The target was a DUF1330 domain-containing protein: MAESKQARCAMTAYIIVEAVLHDPEKFGAYAKVVPDIVAEFGGEYLVLGGEQTPLEGDWGATRLVMHRWPSAEQAKAFWYSDAYEAAKPLRAGTGEFRVMLVDGLKQTPLE

The starting binder was a nanobody (VHH), numbered sequentially along its chain: EVQLVESGGGLVKPGGSLRLSCAASGRGLSIYDMAWFRQAPGKEREFVSAISNSGRTYYADSVKGRFTISRDNAKNSLYLQMNSLRAEDTAVYYCAALSPWRPPDDEGGVDYWGQGTLVTVSS

Co-folded model of the target and the binder:
């Protein structure tokens, strides 16, 4: 049954990770478990180390991860969760990581 | 937590074709690079083909132009279309799910293996 209700605006948010891996083998332990945690908290991978084609500028050896989140609040719930805090040490010493949370554009769901 | 099951192997004459399938259960495949490896009797397992989580394809020189890899993330499936088969293609073919952080031809980066399906090419 389709309902015609005024949908509320949702503001998606994104976690962007810049990673330079020095020990991909050891990083594997982190990489194997984190996707389930992301899914548990409602996140969705948009980019997970996909092939990069530099179009302009020097991008270095940095690899990218992007998650989409229904809200910044859910992204923070993931980031500060007991599950993620327990997993984070698995990547210790495996590389250099910069992580930021970014607000998405305002979106109005269709009917 | 991902289980991979291959199918579609069999006996075929030289010049023939087979299509291998690999079905996943458990976690979905969309975040993985996927690959086929093969092992002929008495030989080391070798890379055949890979398809990245963004859809780029890679082929060993020995199969380039004859084999085509594809994936259908909605069906949690990986495929290998093998054409113009030769006797040297005889092997057990393994489906593999790999972390995208290692080269797709590096079996050391395989997180999950299938159990294999036998392809025999003989006259």
């Amino acid at each position: 049954m389709a309902e015609s209700k005024q949908a509320r605006c949702a503001m998606t948010a994104y976690i962007i990770v810049e990673a330079v891996l020095h020990d991909p083998e050891k990083f594997g332990a982190y990489a194997k478990v984190v996707p389930d945690i992301v899914a548990e908290f409602g996140g969705e991978y948009l980019v997970l180390g996909g092939e990069q084609t530099p179009l302009e500028g020097d991008w270095g050896a940095t690899r990218l991860v992007m998650h989409r989140w229904p809200s910044a609040e859910q992204a923070k719930a993931f980031w500060y969760s007991d599950a993620y805090e327990a997993a984070k040490p698995l990547r210790a010493g495996t590389g250099e990581f910069r992580v930021m949370l970014v607000d998405g554009l305002k979106q109005t769901p269709l009917e | 937590e991902v289980q991979l099951v291959e199918s579609g192997g069999g006996l075929v004459k030289p010049g023939g074709s087979l299509r291998l399938s690999c079905a996943a259960s458990g976690r979905g495949l969309s975040i993985y690079d996927m690959a086929w490896f093969r092992q002929a009797p008495g030989k080391e397992r070798e890379f055949v083909s890979a398809i990245s989580n963004s859809g780029r394809t890679y082929y060993a020189d020995s199969v380039k132009g004859r084999f085509t890899i594809s994936r259908d993330n909605a069906k949690n499936s990986l495929y290998l279309q093998m054409n113009s088969l030769r006797a040297e293609d005889t092997a057990v073919y393994y489906c593999a799910a790999l972390s995208p952080w290692r080269p797709p031809d590096d079996e050391g980066g395989v997180d999950y293996w299938g159990q294999g399906t036998l392809v025999t090419v003989s006259s």

No experiment stands behind the structures or binding outcomes described here; all are predictions.

The first variant swapped the binder's Arg102 to Leu in CDR3, where the arginine had rested against target Pro24. With this swap, predicted affinity fell, and the starting design remained the parent sequence. Leucine touched both Pro24 and Glu25, but in CDR2, Ser52 and Ser54 lost their hydrogen bonds to target Glu51, and Asn53 lost its bond to the backbone of target Leu48. Those losses may have outweighed the local gain.

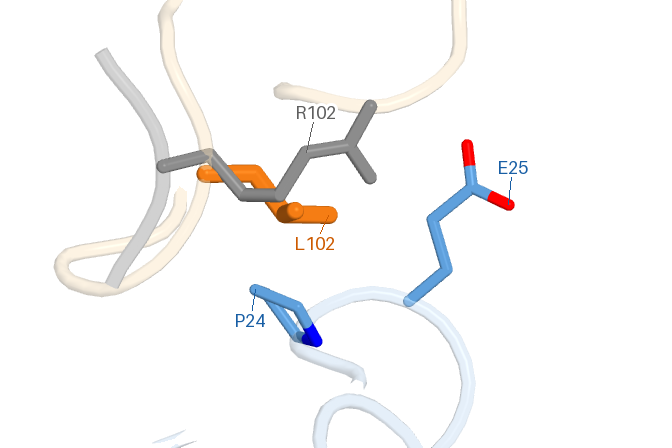
Arg102 to Leu beside target Pro24 and Glu25, with the old side chain in gray, the new one in orange and target residues in blue. Dashes in these pictures mark polar contacts in a single prediction; the text follows the consensus of the predictions, so the two can differ.

The next variant combined Ile31 to Leu, Ser52 to Thr, Asn53 to Ser and Ser54 to Thr. Ile31, in CDR1, had sat against target Pro35, Tyr45 and Leu48, while the other three had hydrogen-bonded to Glu51 or the Leu48 backbone. Once these swaps were made, the binder was predicted to grip far more loosely than the parent sequence. It could not be placed reliably on the target, so no single swap could be blamed.

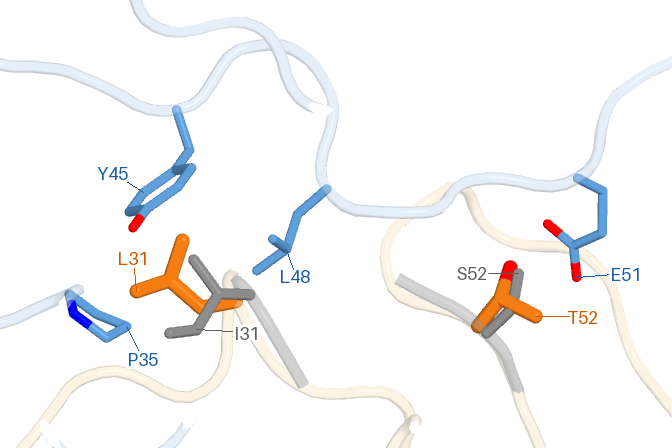
Ile31 to Leu and Ser52 to Thr, overlaid on the parent's pose, with target Pro35, Tyr45, Leu48 and Glu51.

Ile31 to Met changed only the residue facing target Pro35, Tyr45 and Leu48. In the predictions, this variant fell far short of the parent sequence. No dependable binding pose emerged. A long, flexible methionine may have fitted this hydrophobic patch less well than a compact, branched side chain.

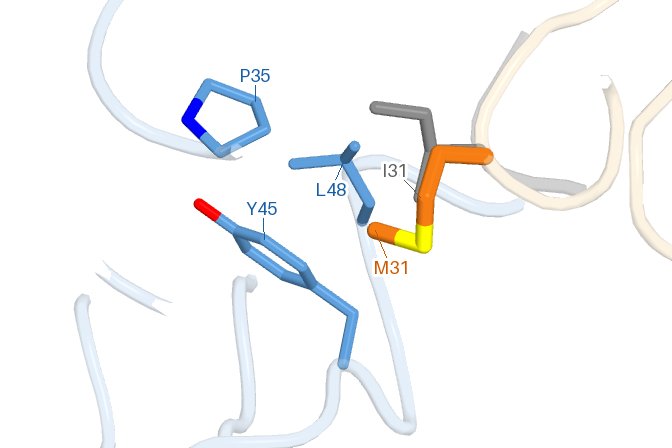
Ile31 to Met, overlaid on the parent's pose, with target Pro35, Tyr45 and Leu48.

Ser52 to Tyr was paired with Pro100 to Leu. Ser52 had bonded to target Glu51, and Pro100, in CDR3, had touched target Leu48 while its backbone hydrogen-bonded to target Arg63. With both swaps, expected affinity dropped sharply. The binder's position became uncertain. Crowding by tyrosine or loss of proline's rigidity could have been responsible, but neither was tested alone.

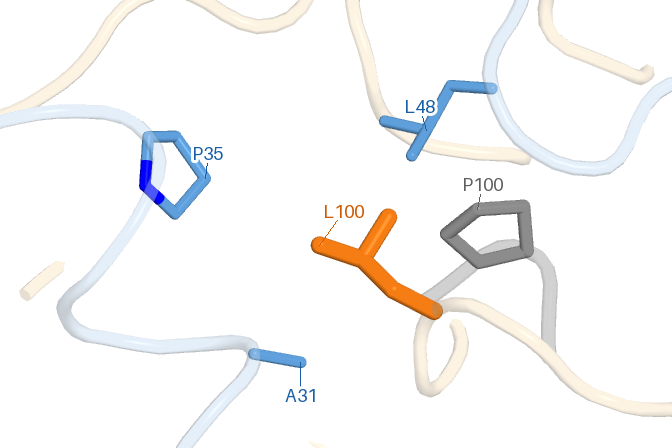
Pro100 to Leu with target Ala31, Pro35 and Leu48.

Another variant joined Ile31 to Leu with Leu98 to Ile. Ile31 had covered target Pro35, Tyr45 and Leu48, whereas Leu98, in CDR3, had made no consistent contact. The modelled grip became tighter, and this variant became the parent sequence. Leu31 covered the same patch, and Ile98 still had no steady partner. Binder Arg56 gained a salt bridge to target Glu51, while the hydrogen bonds from Ser52, Asn53 and Ser54 disappeared. The binder may have settled a little differently, though the contacts did not clearly explain the gain or show which swap caused it.

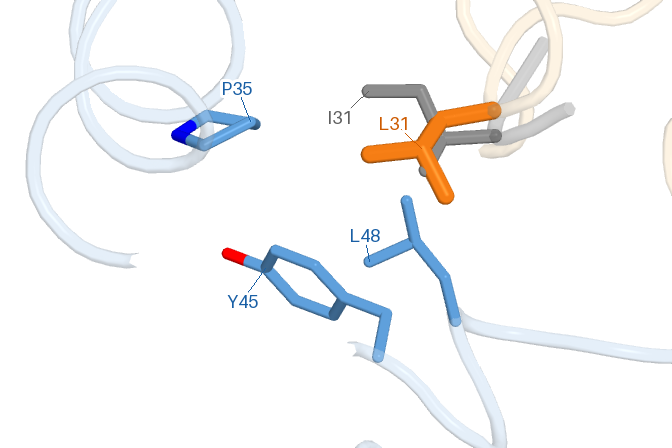
Ile31 to Leu with target Pro35, Tyr45 and Leu48.

Leu31 to Phe put an aromatic ring where leucine had met target Pro35, Tyr45 and Leu48. The variant's computed performance was far below that of the parent sequence. It had no trustworthy pose. Together with the methionine result, this suggested that the patch needed a particular size and shape as well as hydrophobicity.

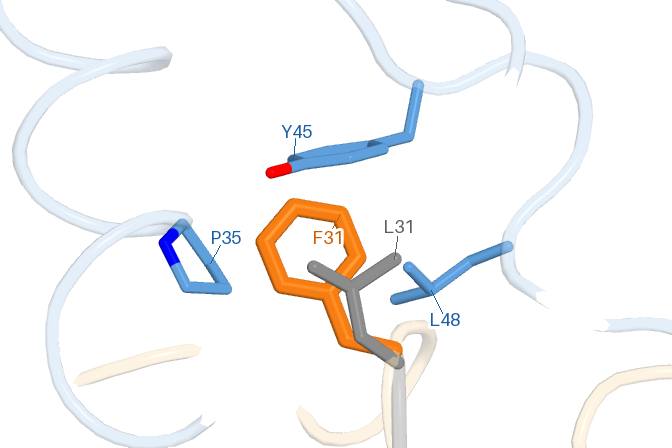
Leu31 to Phe with target Pro35, Tyr45 and Leu48.

Arg56 to Ser replaced the CDR2 residue that had lain against target Glu51 and formed a salt bridge with it. Predicted affinity decreased relative to the parent sequence. Serine only grazed Glu51, probably because it lacked arginine's reach and positive charge. Added contacts from binder Arg27 to target Asp36 and from binder Arg102 to target Glu25 apparently did not compensate.

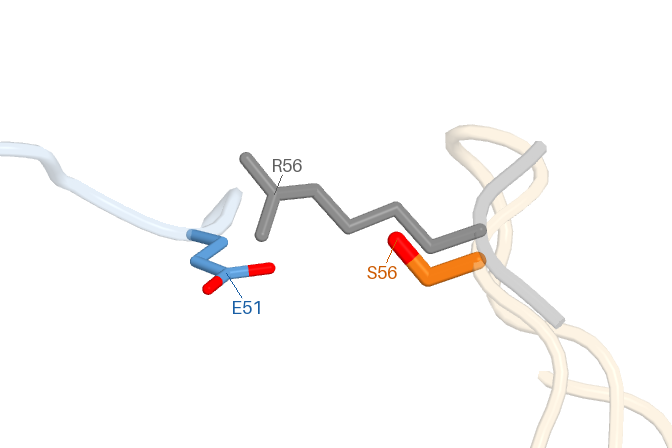
Arg56 to Ser with target Glu51.

Ser30 to Arg altered a CDR1 position that had no regular contact with the target. Once it was made, the binder was expected to hold on more tightly, and the variant became the parent sequence. Arg30 hydrogen-bonded to the backbone of target Tyr45. In CDR2, Asn53 regained its bond to the Leu48 backbone, and Tyr58 bonded to Glu51. The longer side chain likely supplied an anchor beyond serine's reach, which may also have steadied the neighboring loop.

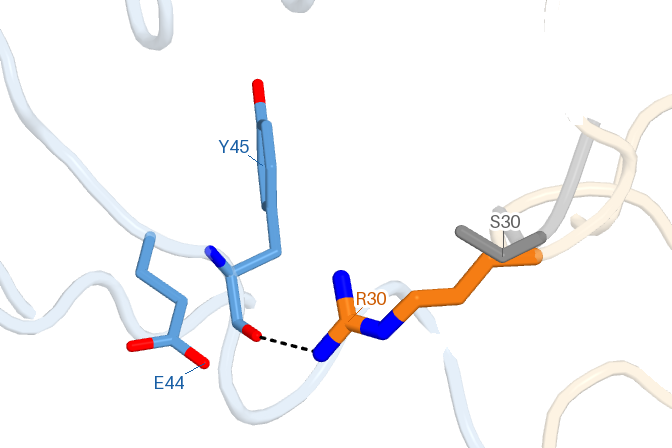
Ser30 to Arg with target Glu44 and Tyr45.

Arg30 to Gly, Leu31 to Lys, Asn53 to Ser and Arg56 to Tyr came together. Arg30 and Asn53 had bonded to the target backbone at Tyr45 and Leu48, Leu31 had covered the hydrophobic patch, and Arg56 had touched Glu51. This variant was predicted to underperform the parent sequence by a wide margin. Its placement was too uncertain to assign contacts. A charged lysine on a hydrophobic patch was one plausible cause among several.

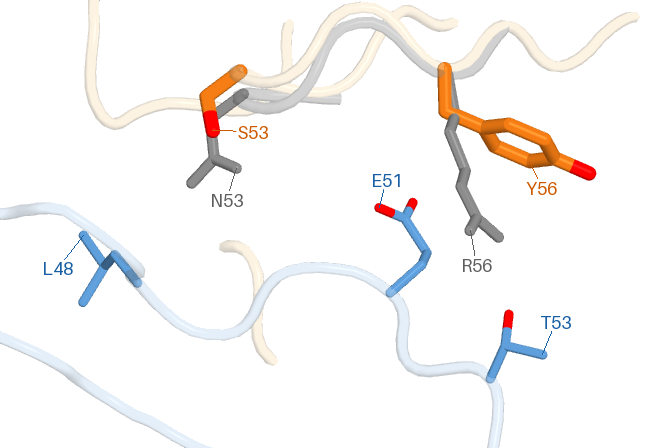
Arg56 to Tyr and Asn53 to Ser, overlaid on the parent's pose, with target Leu48, Glu51 and Thr53.

The following variant carried Arg30 to Ser, Ser54 to Gln, Arg56 to Lys and Asp111 to Leu. Arg30 had bonded to target Tyr45, Ser54 had no steady partner, Arg56 had touched Glu51, and Asp111, in CDR3, had touched target Lys32. With these swaps, computed affinity fell steeply. Leu111 reached target Gly28, Ala31 and Lys32, with a backbone hydrogen bond to Lys32, and binder Glu1, Arg27 and Tyr112 gained contacts along the same helical stretch. However, Ser30 and Gln54 held nothing consistently, Lys56 only brushed Glu51, and the Asn53 and Tyr58 bonds were gone. The losses in CDR1 and CDR2 seemed to outweigh the gains along the helix.

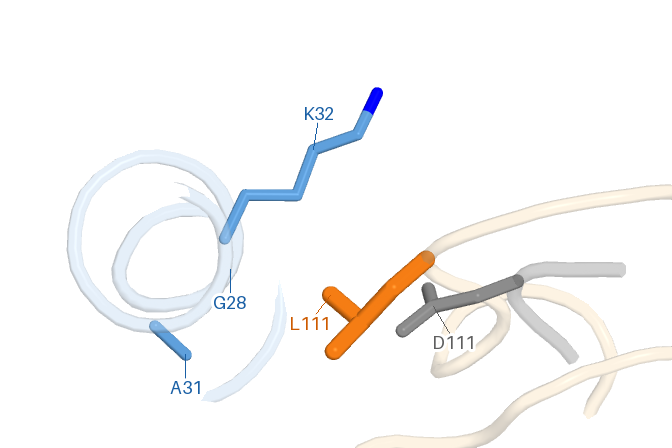
Asp111 to Leu with target Gly28, Ala31 and Lys32.

Arg102 to Leu was then tried in the current parent sequence, where arginine still touched target Pro24. The binder was predicted to grip about as tightly as before, and the swap was not kept. Leucine preserved the Pro24 contact, and no bonds were lost elsewhere, suggesting that its earlier cost had depended on the surrounding sequence.

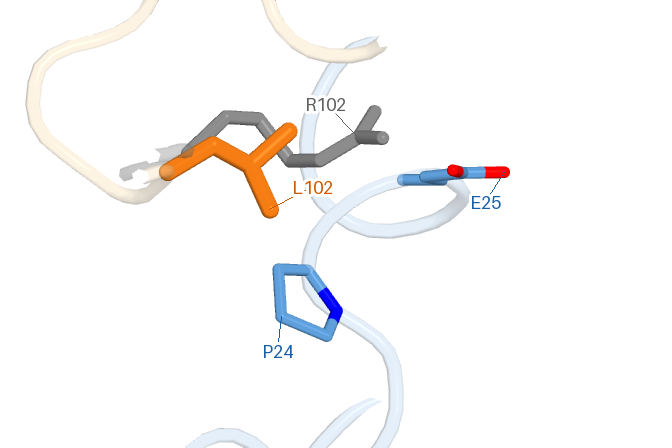
Arg102 to Leu with target Pro24 and Glu25.

Ser52 to Thr, Arg56 to Ser, Arg102 to Trp and Pro103 to Ala were assessed together. Of the old residues, only Arg56 and Arg102 had steady target contacts, with Glu51 and Pro24 respectively. The variant did far worse than the parent sequence in the predictions. Trp102 lay against Pro24 and Glu25, while Thr52, Ser56 and Ala103 made no lasting contact. Losing Arg56 probably contributed, since that swap had already been unfavorable alone.

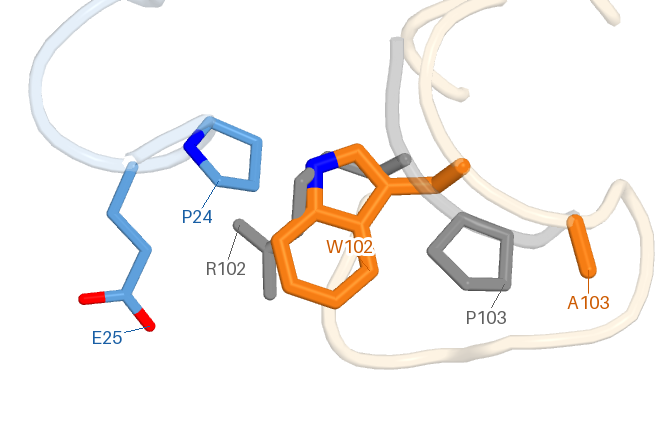
Arg102 to Trp and Pro103 to Ala with target Pro24 and Glu25.

Ser52 to Met accompanied Trp101 to Tyr. Ser52 had no regular partner, but Trp101, in CDR3, had nestled among target Leu21, Phe27, Leu48, Gly49, Arg63 and Val65. Expected affinity went down relative to the parent sequence. Tyr101 kept Leu21 and Phe27 and picked up Ala31 but lost the rest, and Met52 stayed unengaged. The smaller ring probably filled this largely hydrophobic pocket less completely, although the swaps were not separated.

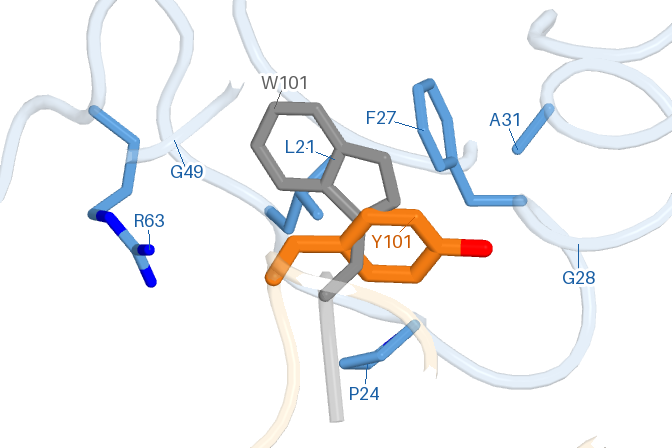
Trp101 to Tyr with target Leu21, Pro24, Phe27, Gly28, Ala31, Gly49 and Arg63.

Asn53 to Lys changed the CDR2 residue that had hydrogen-bonded to the backbone of target Leu48. Once it was made, the modelled grip was much looser than that of the parent sequence. Lysine leaned on Leu48 without the bond, and binder Pro100 lost its backbone bond to target Arg63. Asparagine's short amide likely suited a close approach that the long, charged lysine could not reproduce.

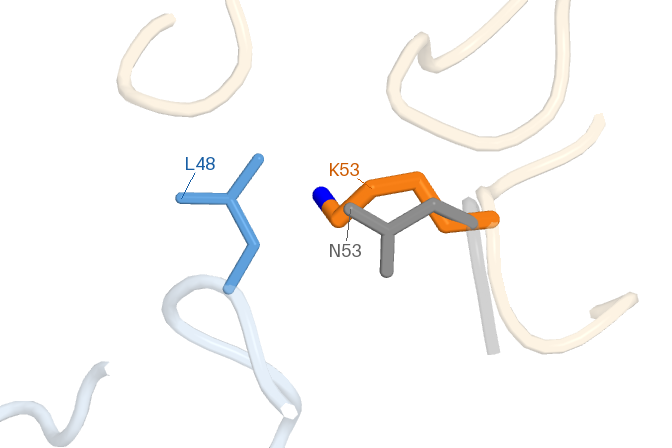
Asn53 to Lys with target Leu48.

Arg102 to Leu, Pro103 to Ala, Glu107 to Leu and Asp111 to Trp were combined in CDR3. Arg102 had touched target Pro24 and Asp111 had touched Lys32, while the other two had no steady contact. This variant was predicted to outperform the parent sequence and took its place. Leu102 met Pro24 and Glu25, and Trp111 spread over target Gly28, Ala31 and Lys32. Ala103 and Leu107 found no regular partners, and Pro100 no longer touched Leu48. The small glycine and alanine plausibly left room for a broad ring to lie on the helix, but the gain belonged to the four swaps as a group.

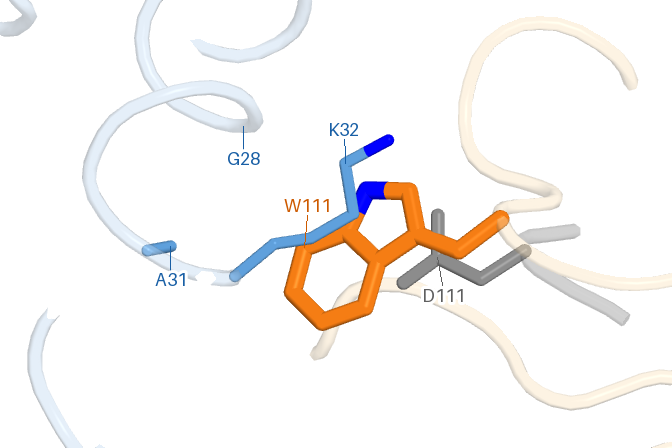
Asp111 to Trp with target Gly28, Ala31 and Lys32.

Leu102 to Arg and Trp111 to Asp put the original residues back where leucine had met target Pro24 and Glu25 and tryptophan had covered Gly28, Ala31 and Lys32. With this pair, predicted affinity fell far below that of the parent sequence. Arg102 kept both contacts and Pro100 touched Leu48 again, but Asp111 reached only Lys32. Because leucine at 102 had never helped alone, losing Trp111 was the likelier cause, though no variant isolated it.

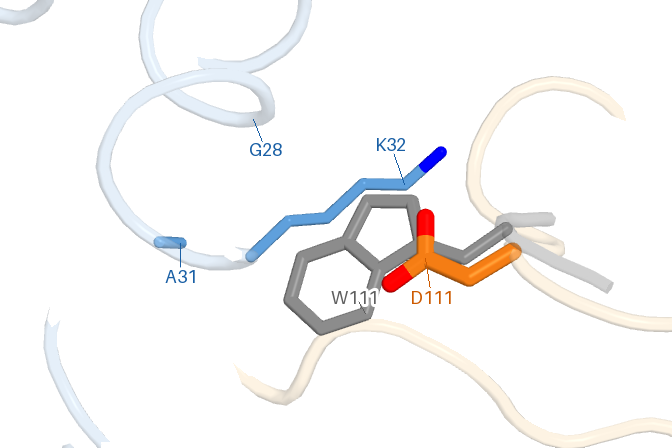
Trp111 to Asp with target Gly28, Ala31 and Lys32.

The best design overall carried Ser30 to Arg, Ile31 to Leu, Leu98 to Ile, Arg102 to Leu, Pro103 to Ala, Glu107 to Leu and Asp111 to Trp. It was predicted to bind far better than the starting nanobody, with a confidently modelled interface.

Its sequence was: EVQLVESGGGLVKPGGSLRLSCAASGRGLRLYDMAWFRQAPGKEREFVSAISNSGRTYYADSVKGRFTISRDNAKNSLYLQMNSLRAEDTAVYYCAAISPWLAPDDLGGVWYWGQGTLVTVSS

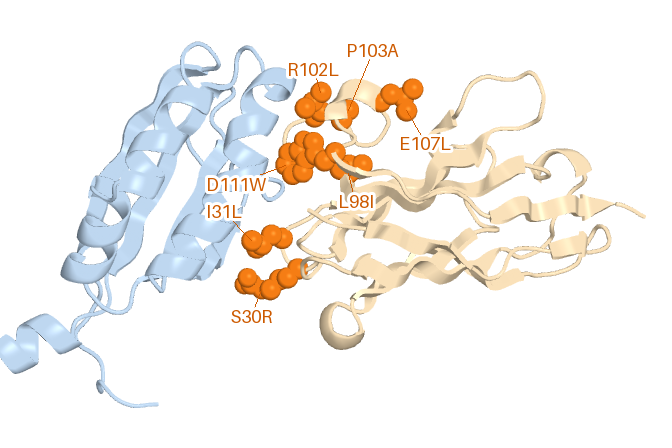
The whole final complex, with the target in pale blue, the binder in pale orange and side chains that differ from the start as orange spheres.

Overall, the predictions favored well-fitted hydrophobic side chains at three binder positions. These were tryptophan at 101 in the pocket lined by target Leu21, Phe27, Leu48 and Val65, leucine or isoleucine at 31 against target Pro35, Tyr45 and Leu48, and probably tryptophan at 111 over target Gly28, Ala31 and Lys32.

Around these, they favored polar anchors: a long Arg30 and a short Asn53 bonding to the target backbone at Tyr45 and Leu48, and Arg56 beside the acidic target Glu51. The best design also retained interactions never tested separately, from binder Arg27 to target Asp36 and the Lys32 backbone, from Tyr58 to Glu51, and from the Pro100 backbone to Arg63. Position 102 accepted arginine or leucine, depending on the surrounding sequence.

The predictions argued against methionine or phenylalanine at 31, lysine at 53 and serine at 56. On the weaker evidence of combined swaps, they also disfavored a smaller ring at 101, aspartate at 111, and giving up the CDR1 and CDR2 anchors for extra contact elsewhere.